The target was a core-binding (CB) domain-containing protein from an unclassified Paenibacillus. Its binding site was a largely helical surface with both hydrophobic and polar side chains.

Target sequence: MTDFDFQVDNFMLFCSSKNLSRKTMASYEQALKLFGQYLKQQFKIEEVTKVQTGHIRQYIKYLRERGKYTVVSTEESKEVNHPESRSDFKKDISTATIANYVRNIKVFFNYLHDVEKEIPKNPLTNVESPKIERKIKKTLAP

Starting design, a 70-residue minibinder: SRFTPEERALFSRIAELLEKVQFEDDGDEDAEEADALIAGLSEDQMHLLRDYLPEVSNDVYFFFHFLYFN

In silico complex, binder last:
């Protein structure tokens, strides 16, 4: 168990103590565990104090690119060719989903900084969530 | 009550948007609208919204507090 994993577990206990719904807690946990796996695999980061703004921006880029490559890589690397059925999760990750993950990561780091004082600087302070095309109704309006 | 009718309408709309944002994979217009409405609030209105949200959803209050109230 890494320091990052330990801090995620502590955050989940904190959420439970605040009587958050199971659905909300599952959403936080999913976003944080995926991010933790990314940090460990790509940067060998296992401690929350080592996370920097650049890692988060790289993660956003990775999520955009992973959606495409997951479609191809899943077919090649998982050996799930026996379905010949492609993974039902082959859809591109939407900007909304990425923005949701980033917001959940922001909540976690704000907790680490403001409540637990586990980090001296909050690396998420200046990270903006990804945005979709402005005025989506422009394409629908005449 | 301690909120004007205009504040209740605005805060209720923000709460509705934030609830949708927590779980939606698509249709990120709600997040952009929520951000815009929150950005337009005065500091006093931010505190009033924080006081309002627990009345409607503990999940939304927690989300708002940790995401916007810093």

Effects on binding were inferred from computed models of each complex, so neither structures nor outcomes were measured. In the starting model, binder helix 4 lay against the target around Phe14, Ser21 and Val107, while the end of helix 1 and the following loop approached target Thr24, Thr97 and Asn100. Each candidate was made from the running best, initially the starting design, and compared with it.

According to the prediction, the Phe62Leu variant bound the target far worse than the running best. On binder helix 4, Phe62 had nestled among target Phe11, Phe14, Cys15, Lys18, Leu20 and Tyr28. Leucine reached only Leu20, and the binder shifted. A smaller aliphatic side chain apparently could not fill this largely hydrophobic pocket as the phenyl ring had.

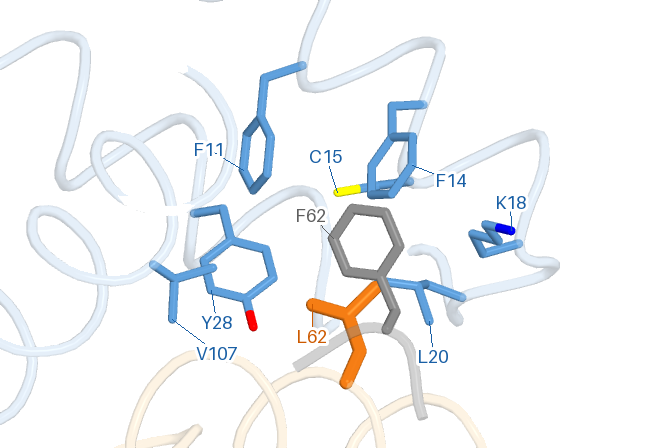
Phe62Leu is shown near target Phe11, Phe14, Leu20 and Tyr28, with the old side chain in gray, the new one in orange and target residues in blue. Each close-up shows one of several predicted models, with close polar atoms joined by dashes; some don't hold up in repeat predictions, and the text doesn't count them.

With Phe66Val, predicted binding weakened sharply. One turn further along helix 4, Phe66 had covered target Phe14, Val107, Asn110, Tyr111 and Val115. Valine kept the backbone hydrogen bond to Asn110 but packed only against Val107. A new contact between binder Asn70 and target Asp114 seemed insufficient to replace the lost aromatic surface.

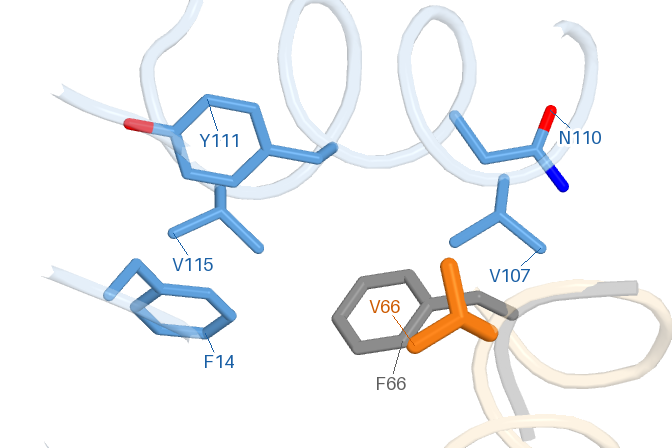
Phe66Val is shown with target Phe14, Val107, Asn110, Tyr111 and Val115.

When the binder underwent Gln22Thr, its complex was predicted to form less readily. The backbone of Gln22, in helix 1, had hydrogen-bonded to target Asn100, whereas threonine only grazed Ser27 and Asn100. Binder Val21 also lost its backbone bond to Asn100, and Phe66 its packing against target Asn110. The β-branched threonine may have disturbed the local backbone geometry.

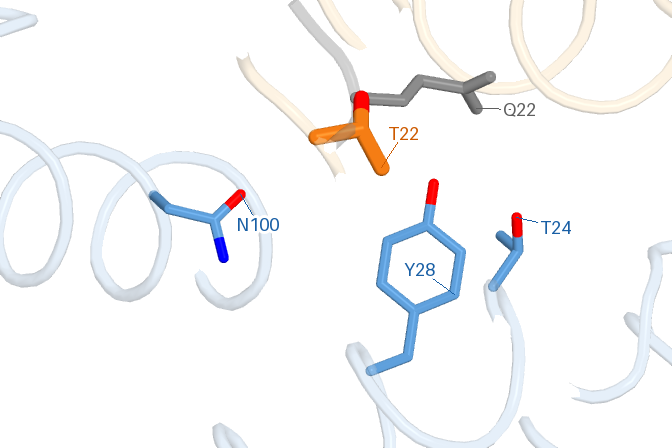
Gln22Thr is shown with target Thr24, Tyr28 and Asn100.

The Phe3Tyr variant was predicted to bind about as well as the running best. Neither ring made a lasting target contact from this N-terminal loop, so the added hydroxyl presumably had little to act on, although the binder's placement changed. The mutation was not kept.

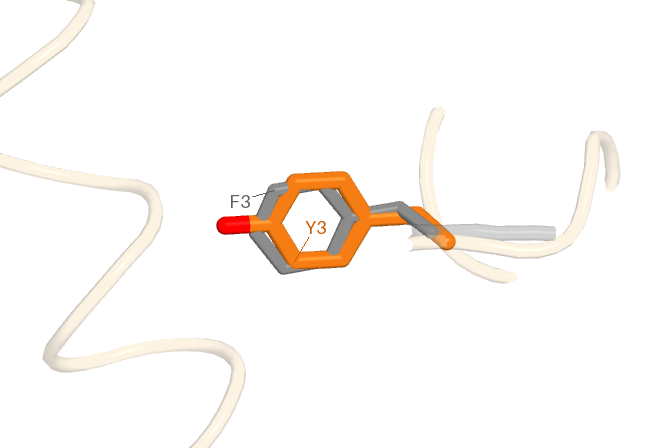
Phe3Tyr is shown with the old binder laid onto the new pose and no target residue close enough to draw.

With Phe62Ser, modelled binding fell steeply. The binder could no longer be placed reliably on the target, so no new contacts could be assigned. A small, polar serine would leave the pocket around target Phe14 and Leu20 mostly empty, consistent with the need for bulk suggested by leucine.

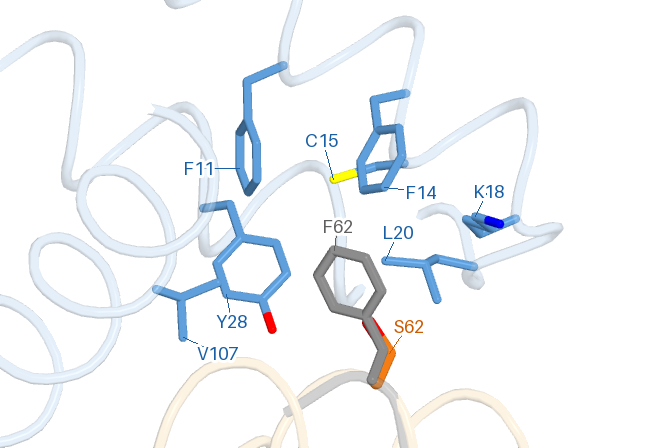
Phe62Ser is laid onto the earlier design's pose, near target Phe11, Phe14, Leu20 and Tyr28.

After Asp59Ser, the complex was expected to form far less readily. Asp59, on helix 4, had hydrogen-bonded to the backbone of target Ser21 and to the Ser21 and Thr24 side chains. The variant had no dependable binding arrangement. A carboxylate can accept hydrogen bonds from an amide and neighbouring hydroxyls at once, a role that the shorter, neutral serine probably filled poorly.

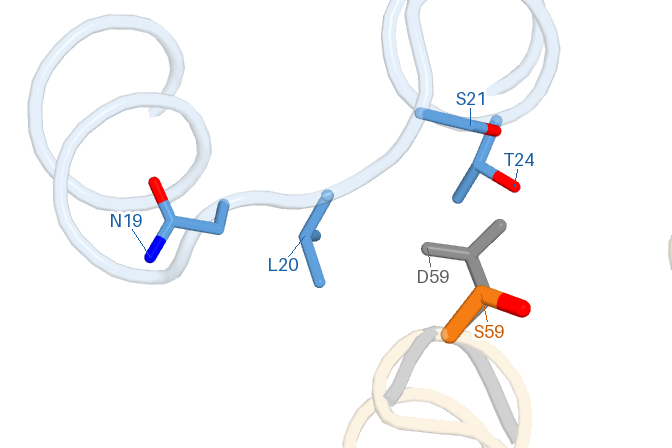
Asp59Ser is laid onto the earlier design's pose, beside target Asn19, Leu20, Ser21 and Thr24.

According to the prediction, the Asp25Ser variant bound much like the running best, and it was not retained. The backbone of this loop residue had hydrogen-bonded to target Ser94 and Thr97, while serine made no persistent contact. Those bonds therefore appeared dispensable in this design.

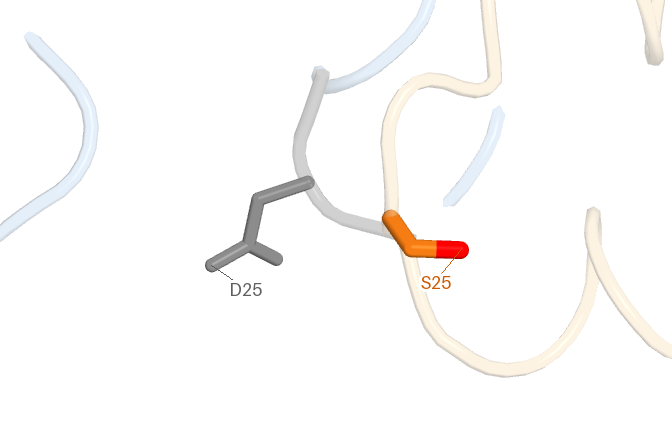
Asp25Ser is shown with the old binder superposed on the new pose and no target residue within drawing range.

With Asp26Pro/Asp59Glu/Phe62Trp, predicted binding weakened greatly, and no well-defined complex emerged. Loop residue Asp26 had only brushed target Ser94 and Ala96, but Asp59 had bonded to Ser21 and Thr24, and Phe62 had filled the pocket. Glutamate may have been too long, tryptophan too large or proline too restrictive; their effects could not be separated.

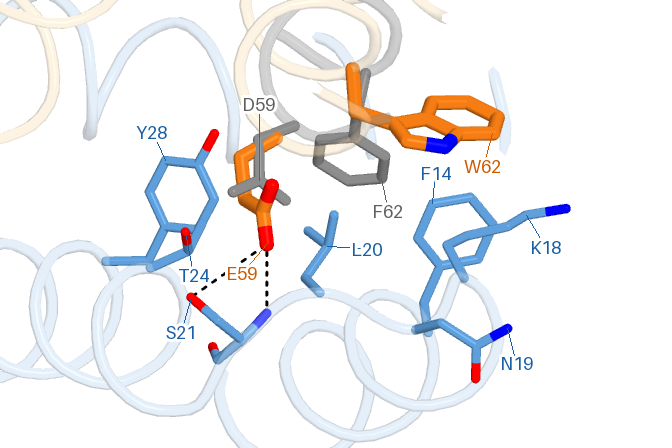
Phe62Trp and Asp59Glu are shown with target Phe14, Leu20, Ser21, Thr24 and Tyr28.

When the binder underwent Asn58Glu/Asp59Glu/Val60Ala, the complex was predicted to form much less readily. Within this stretch of helix 4, Asn58 had bonded to the backbone of target Lys18 and Asp59 to Ser21 and Thr24, while Val60 had no stable contact. The variant's position on the target was uncertain. Longer acidic side chains may have mismatched these closely spaced partners, but no single mutation could be blamed.

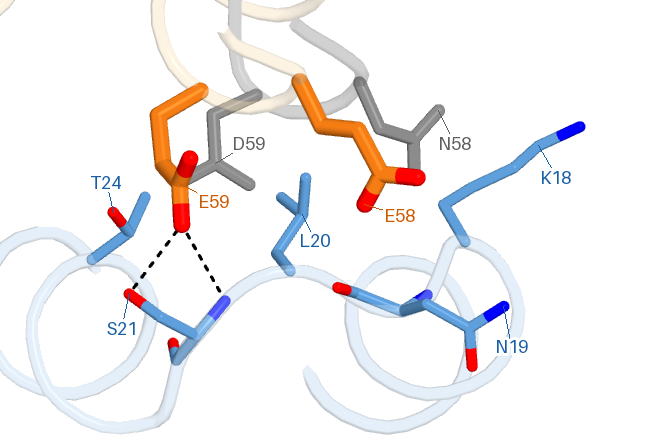
Asp59Glu and Asn58Glu are shown with target Lys18, Asn19, Leu20, Ser21 and Thr24.

The Phe23His/His47Tyr/Phe66Leu variant was predicted to bind better, and it became the running best. In helix 1, His23 preserved the packing against target Lys23 and Thr24 and added a hydrogen bond to Thr24. In helix 3, where His47 had made no regular contact, Tyr47 lay against target Leu140 and Ala141 and bonded to the Ala141 backbone. Leu66, like valine earlier, retained only the Val107 packing and the backbone bond to Asn110. The binder shifted, bringing its Asp35 against target Ile132 and its Asn70 against Asp114. Gains elsewhere may have outweighed reduced packing at position 66, although no mutation was tested alone.

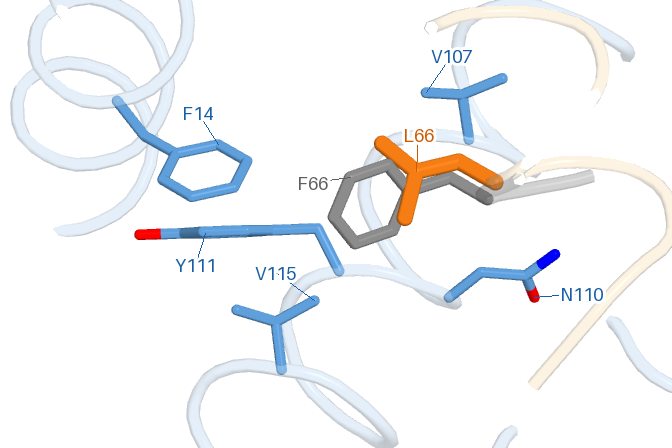
Phe66Leu is shown with target Phe14, Val107, Asn110, Tyr111 and Val115.

With Asp59Phe, computed binding dropped far below that of the new running best, and the binder found no reliable placement. A phenyl ring cannot reproduce the aspartate's hydrogen bonds to target Ser21 and Thr24, and its bulk probably suited that small polar site poorly.

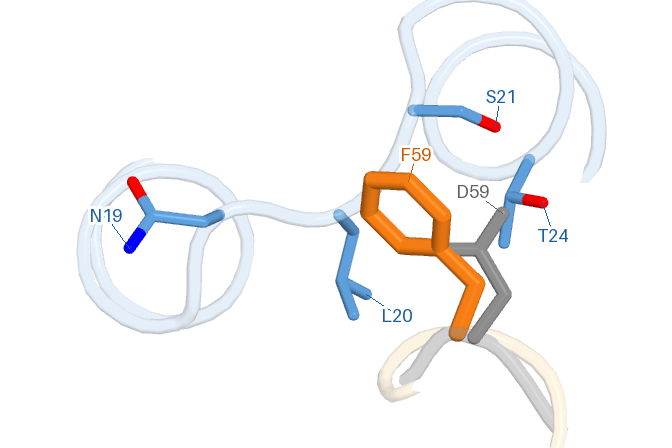
Asp59Phe is laid onto the earlier design's pose, beside target Asn19, Leu20, Ser21 and Thr24.

After His23Tyr/Asn58Gln/Phe62Leu, the complex was expected to form far less readily. Tyr23 maintained the histidine's contacts, but Gln58 lost the hydrogen bonds to the backbone of target Lys18 and Asn19, and Leu62 touched only Phe14 and Leu20 in the pocket. Among other rearrangements, binder Asp35 lost its salt bridge to target Arg103. Phe62Leu was a likely contributor, given its earlier effect alone.

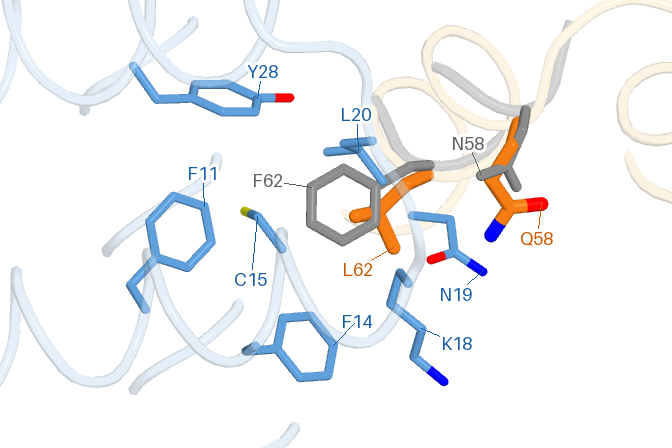
Phe62Leu and Asn58Gln are shown with target Phe14, Lys18, Asn19, Leu20 and Tyr28.

According to the prediction, the Asp28Phe/Phe62Tyr/Leu67Ile variant bound far worse than the running best. In helix 2, Asp28 had hydrogen-bonded to target Ser94 and Ala96 and formed a salt bridge with Lys131; phenylalanine merely rested against Lys131. Tyr62 retained only Lys18 and Leu20 of the target pocket, and Ile67, on helix 4, kept target Lys106 and Val107 but lost Arg103 as the binder moved. The pocket may have disfavored a buried hydroxyl, though any of the mutations could have contributed.

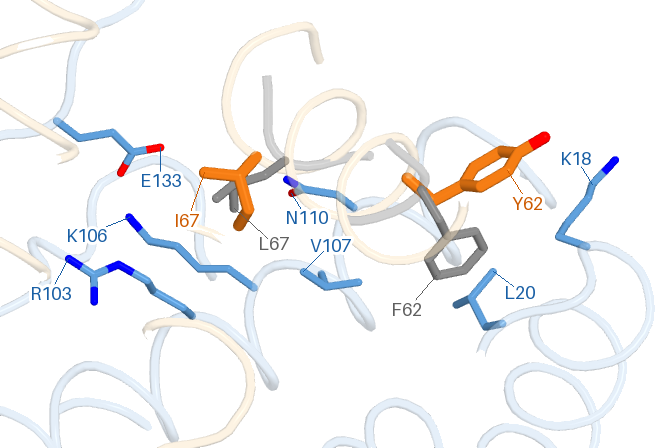
Phe62Tyr and Leu67Ile are shown with target Lys18, Leu20, Arg103, Lys106 and Val107.

With Asp25Glu/Asp35Asn/Tyr68Trp, predicted binding weakened. Glu25 gained a salt bridge to target Lys23, but neutral Asn35, in helix 2, gave up the salt bridge to Arg103 and the packing against Ile132. On helix 4, Trp68 met target Ile132 in place of the tyrosine's backbone bond to Leu140. The binder also repositioned, and its Asn58 lost the bond to target Lys18. These mixed gains and losses pointed to no single cause.

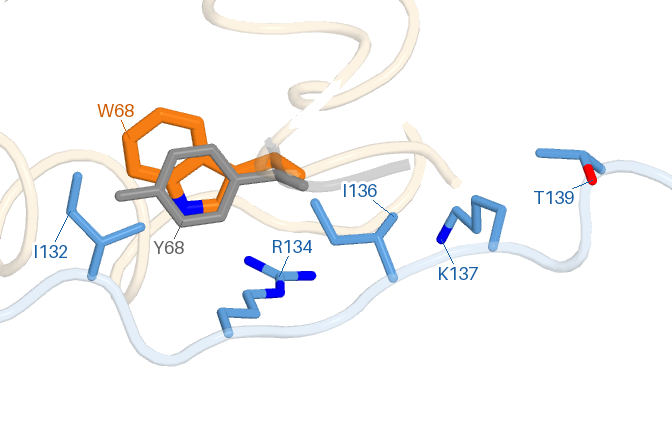
Tyr68Trp is shown with target Ile132, Arg134, Ile136, Lys137 and Thr139.

When the running best underwent Asp59Ser, previously tried in the starting design, its complex was predicted to form much less readily. Serine still bonded to target Thr24 and the Ser21 backbone, but not to the Ser21 side chain. The binder shifted and, despite some new contacts, lost the links from its Asp35 to target Arg103 and its Asn58 to Lys18. The aspartate's full network thus seemed important for positioning helix 4.

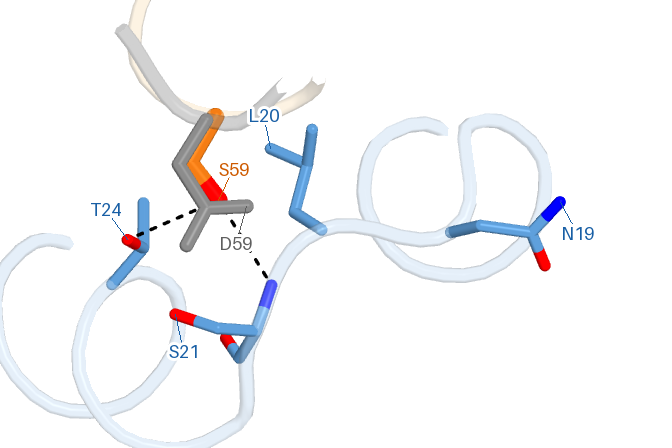
Asp59Ser is shown with target Asn19, Leu20, Ser21 and Thr24.

The Glu32Asp variant was predicted to bind about the same as the running best. The shorter helix 2 side chain kept the packing and salt bridge with target Lys131 and added a bridge to Arg134. The extra ion pair brought no evident benefit, perhaps because water competes for surface charges, and the mutation was not carried forward.

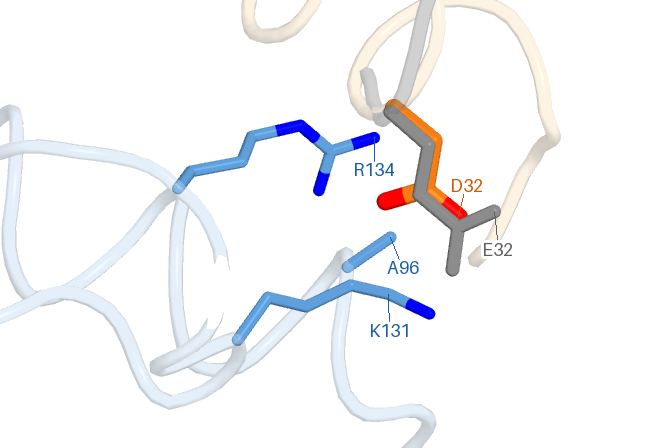
Glu32Asp is shown with target Ala96, Lys131 and Arg134.

With Glu24Asp, predicted binding improved, and this candidate became the running best. In the loop after helix 1, Glu24 had only skimmed target Lys23, whereas Asp24 hydrogen-bonded to Thr97 and Asn100 and packed against Thr97. Binder Asp26 gained a bond to Asn100, and Val21 and Gln22 settled against target Arg103 and Thr24, respectively, although Asp28 lost its packing against Ala96. Because the charge was unchanged, the benefit probably came from a better geometric fit of the shorter side chain.

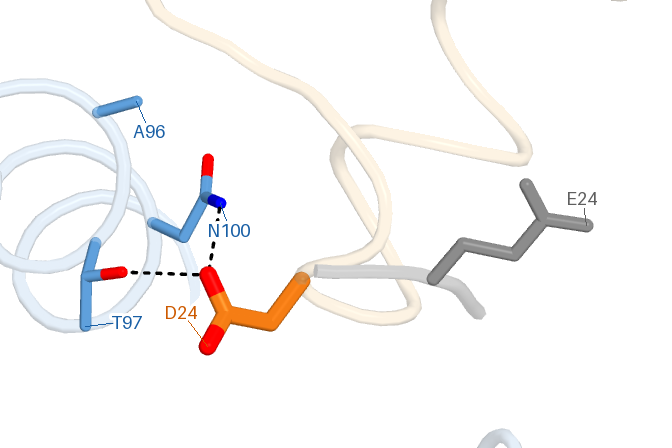
Glu24Asp is shown near target Ala96, Thr97 and Asn100, with the old binder laid onto the new pose.

After His23Phe/Phe62Tyr/Leu66Phe, the complex was expected to form far less readily. Phe66 recovered its broad hydrophobic contacts, but Phe23 lacked the hydrogen bond to target Thr24, and Tyr62 reached only Phe14 and Lys18 in the pocket. In the altered pose, binder Asp24 lost its bond to target Asn100, and Asp25 its salt bridge to Lys23. Tyrosine again appeared to fit the pocket poorly, although its effect was not isolated.

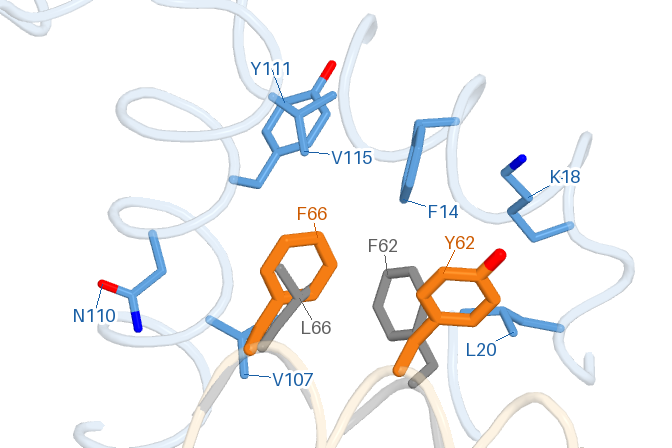
Phe62Tyr and Leu66Phe are shown with target Phe14, Lys18, Leu20, Val107 and Tyr111.

The best design overall carried Phe23His/Glu24Asp/His47Tyr/Phe66Leu. It was predicted to bind far better than the starting design, and its interface was modelled with confidence.

Final sequence: SRFTPEERALFSRIAELLEKVQHDDDGDEDAEEADALIAGLSEDQMYLLRDYLPEVSNDVYFFFHLLYFN

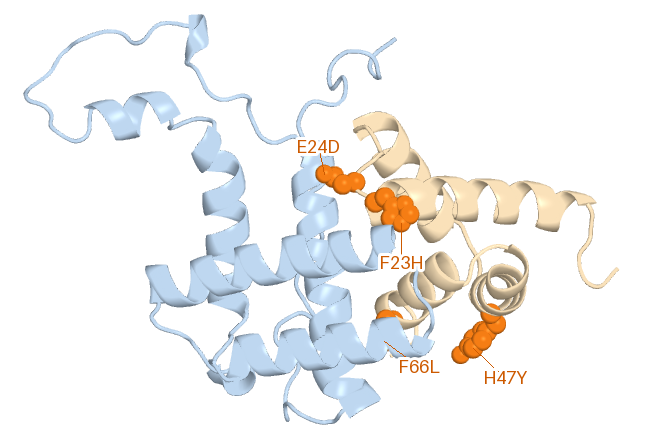
The whole final complex is shown with the target in pale blue, the binder in pale orange and side chains that differ from the start as orange spheres.

Taken together, the predictions favored a binder anchored through helix 4, with phenylalanine at position 62 in the pocket lined by target Phe11, Phe14, Leu20 and Tyr28, and aspartate at 59 against target Ser21 and Thr24. Binder Asn58 added a bond to the target backbone, while Phe63, Leu66 and Leu67 formed a hydrophobic face around target Val107. Valine was strongly disfavored at position 66, and leucine was accepted there only in combination with other mutations.

Beside this anchor, the predictions favored polar side chains of suitable reach, most clearly aspartate at binder position 24 facing target Thr97 and Asn100. Binder His23 bonded to target Thr24 and Asp35 paired with Arg103, though their separate contributions were unresolved, as was that of Tyr47, which was absent from the final interface. The changes to avoid were threonine at 22 and, above all, replacement of Asp59 or Phe62: every candidate that altered either, whether to a smaller or a larger side chain, was predicted to bind far worse.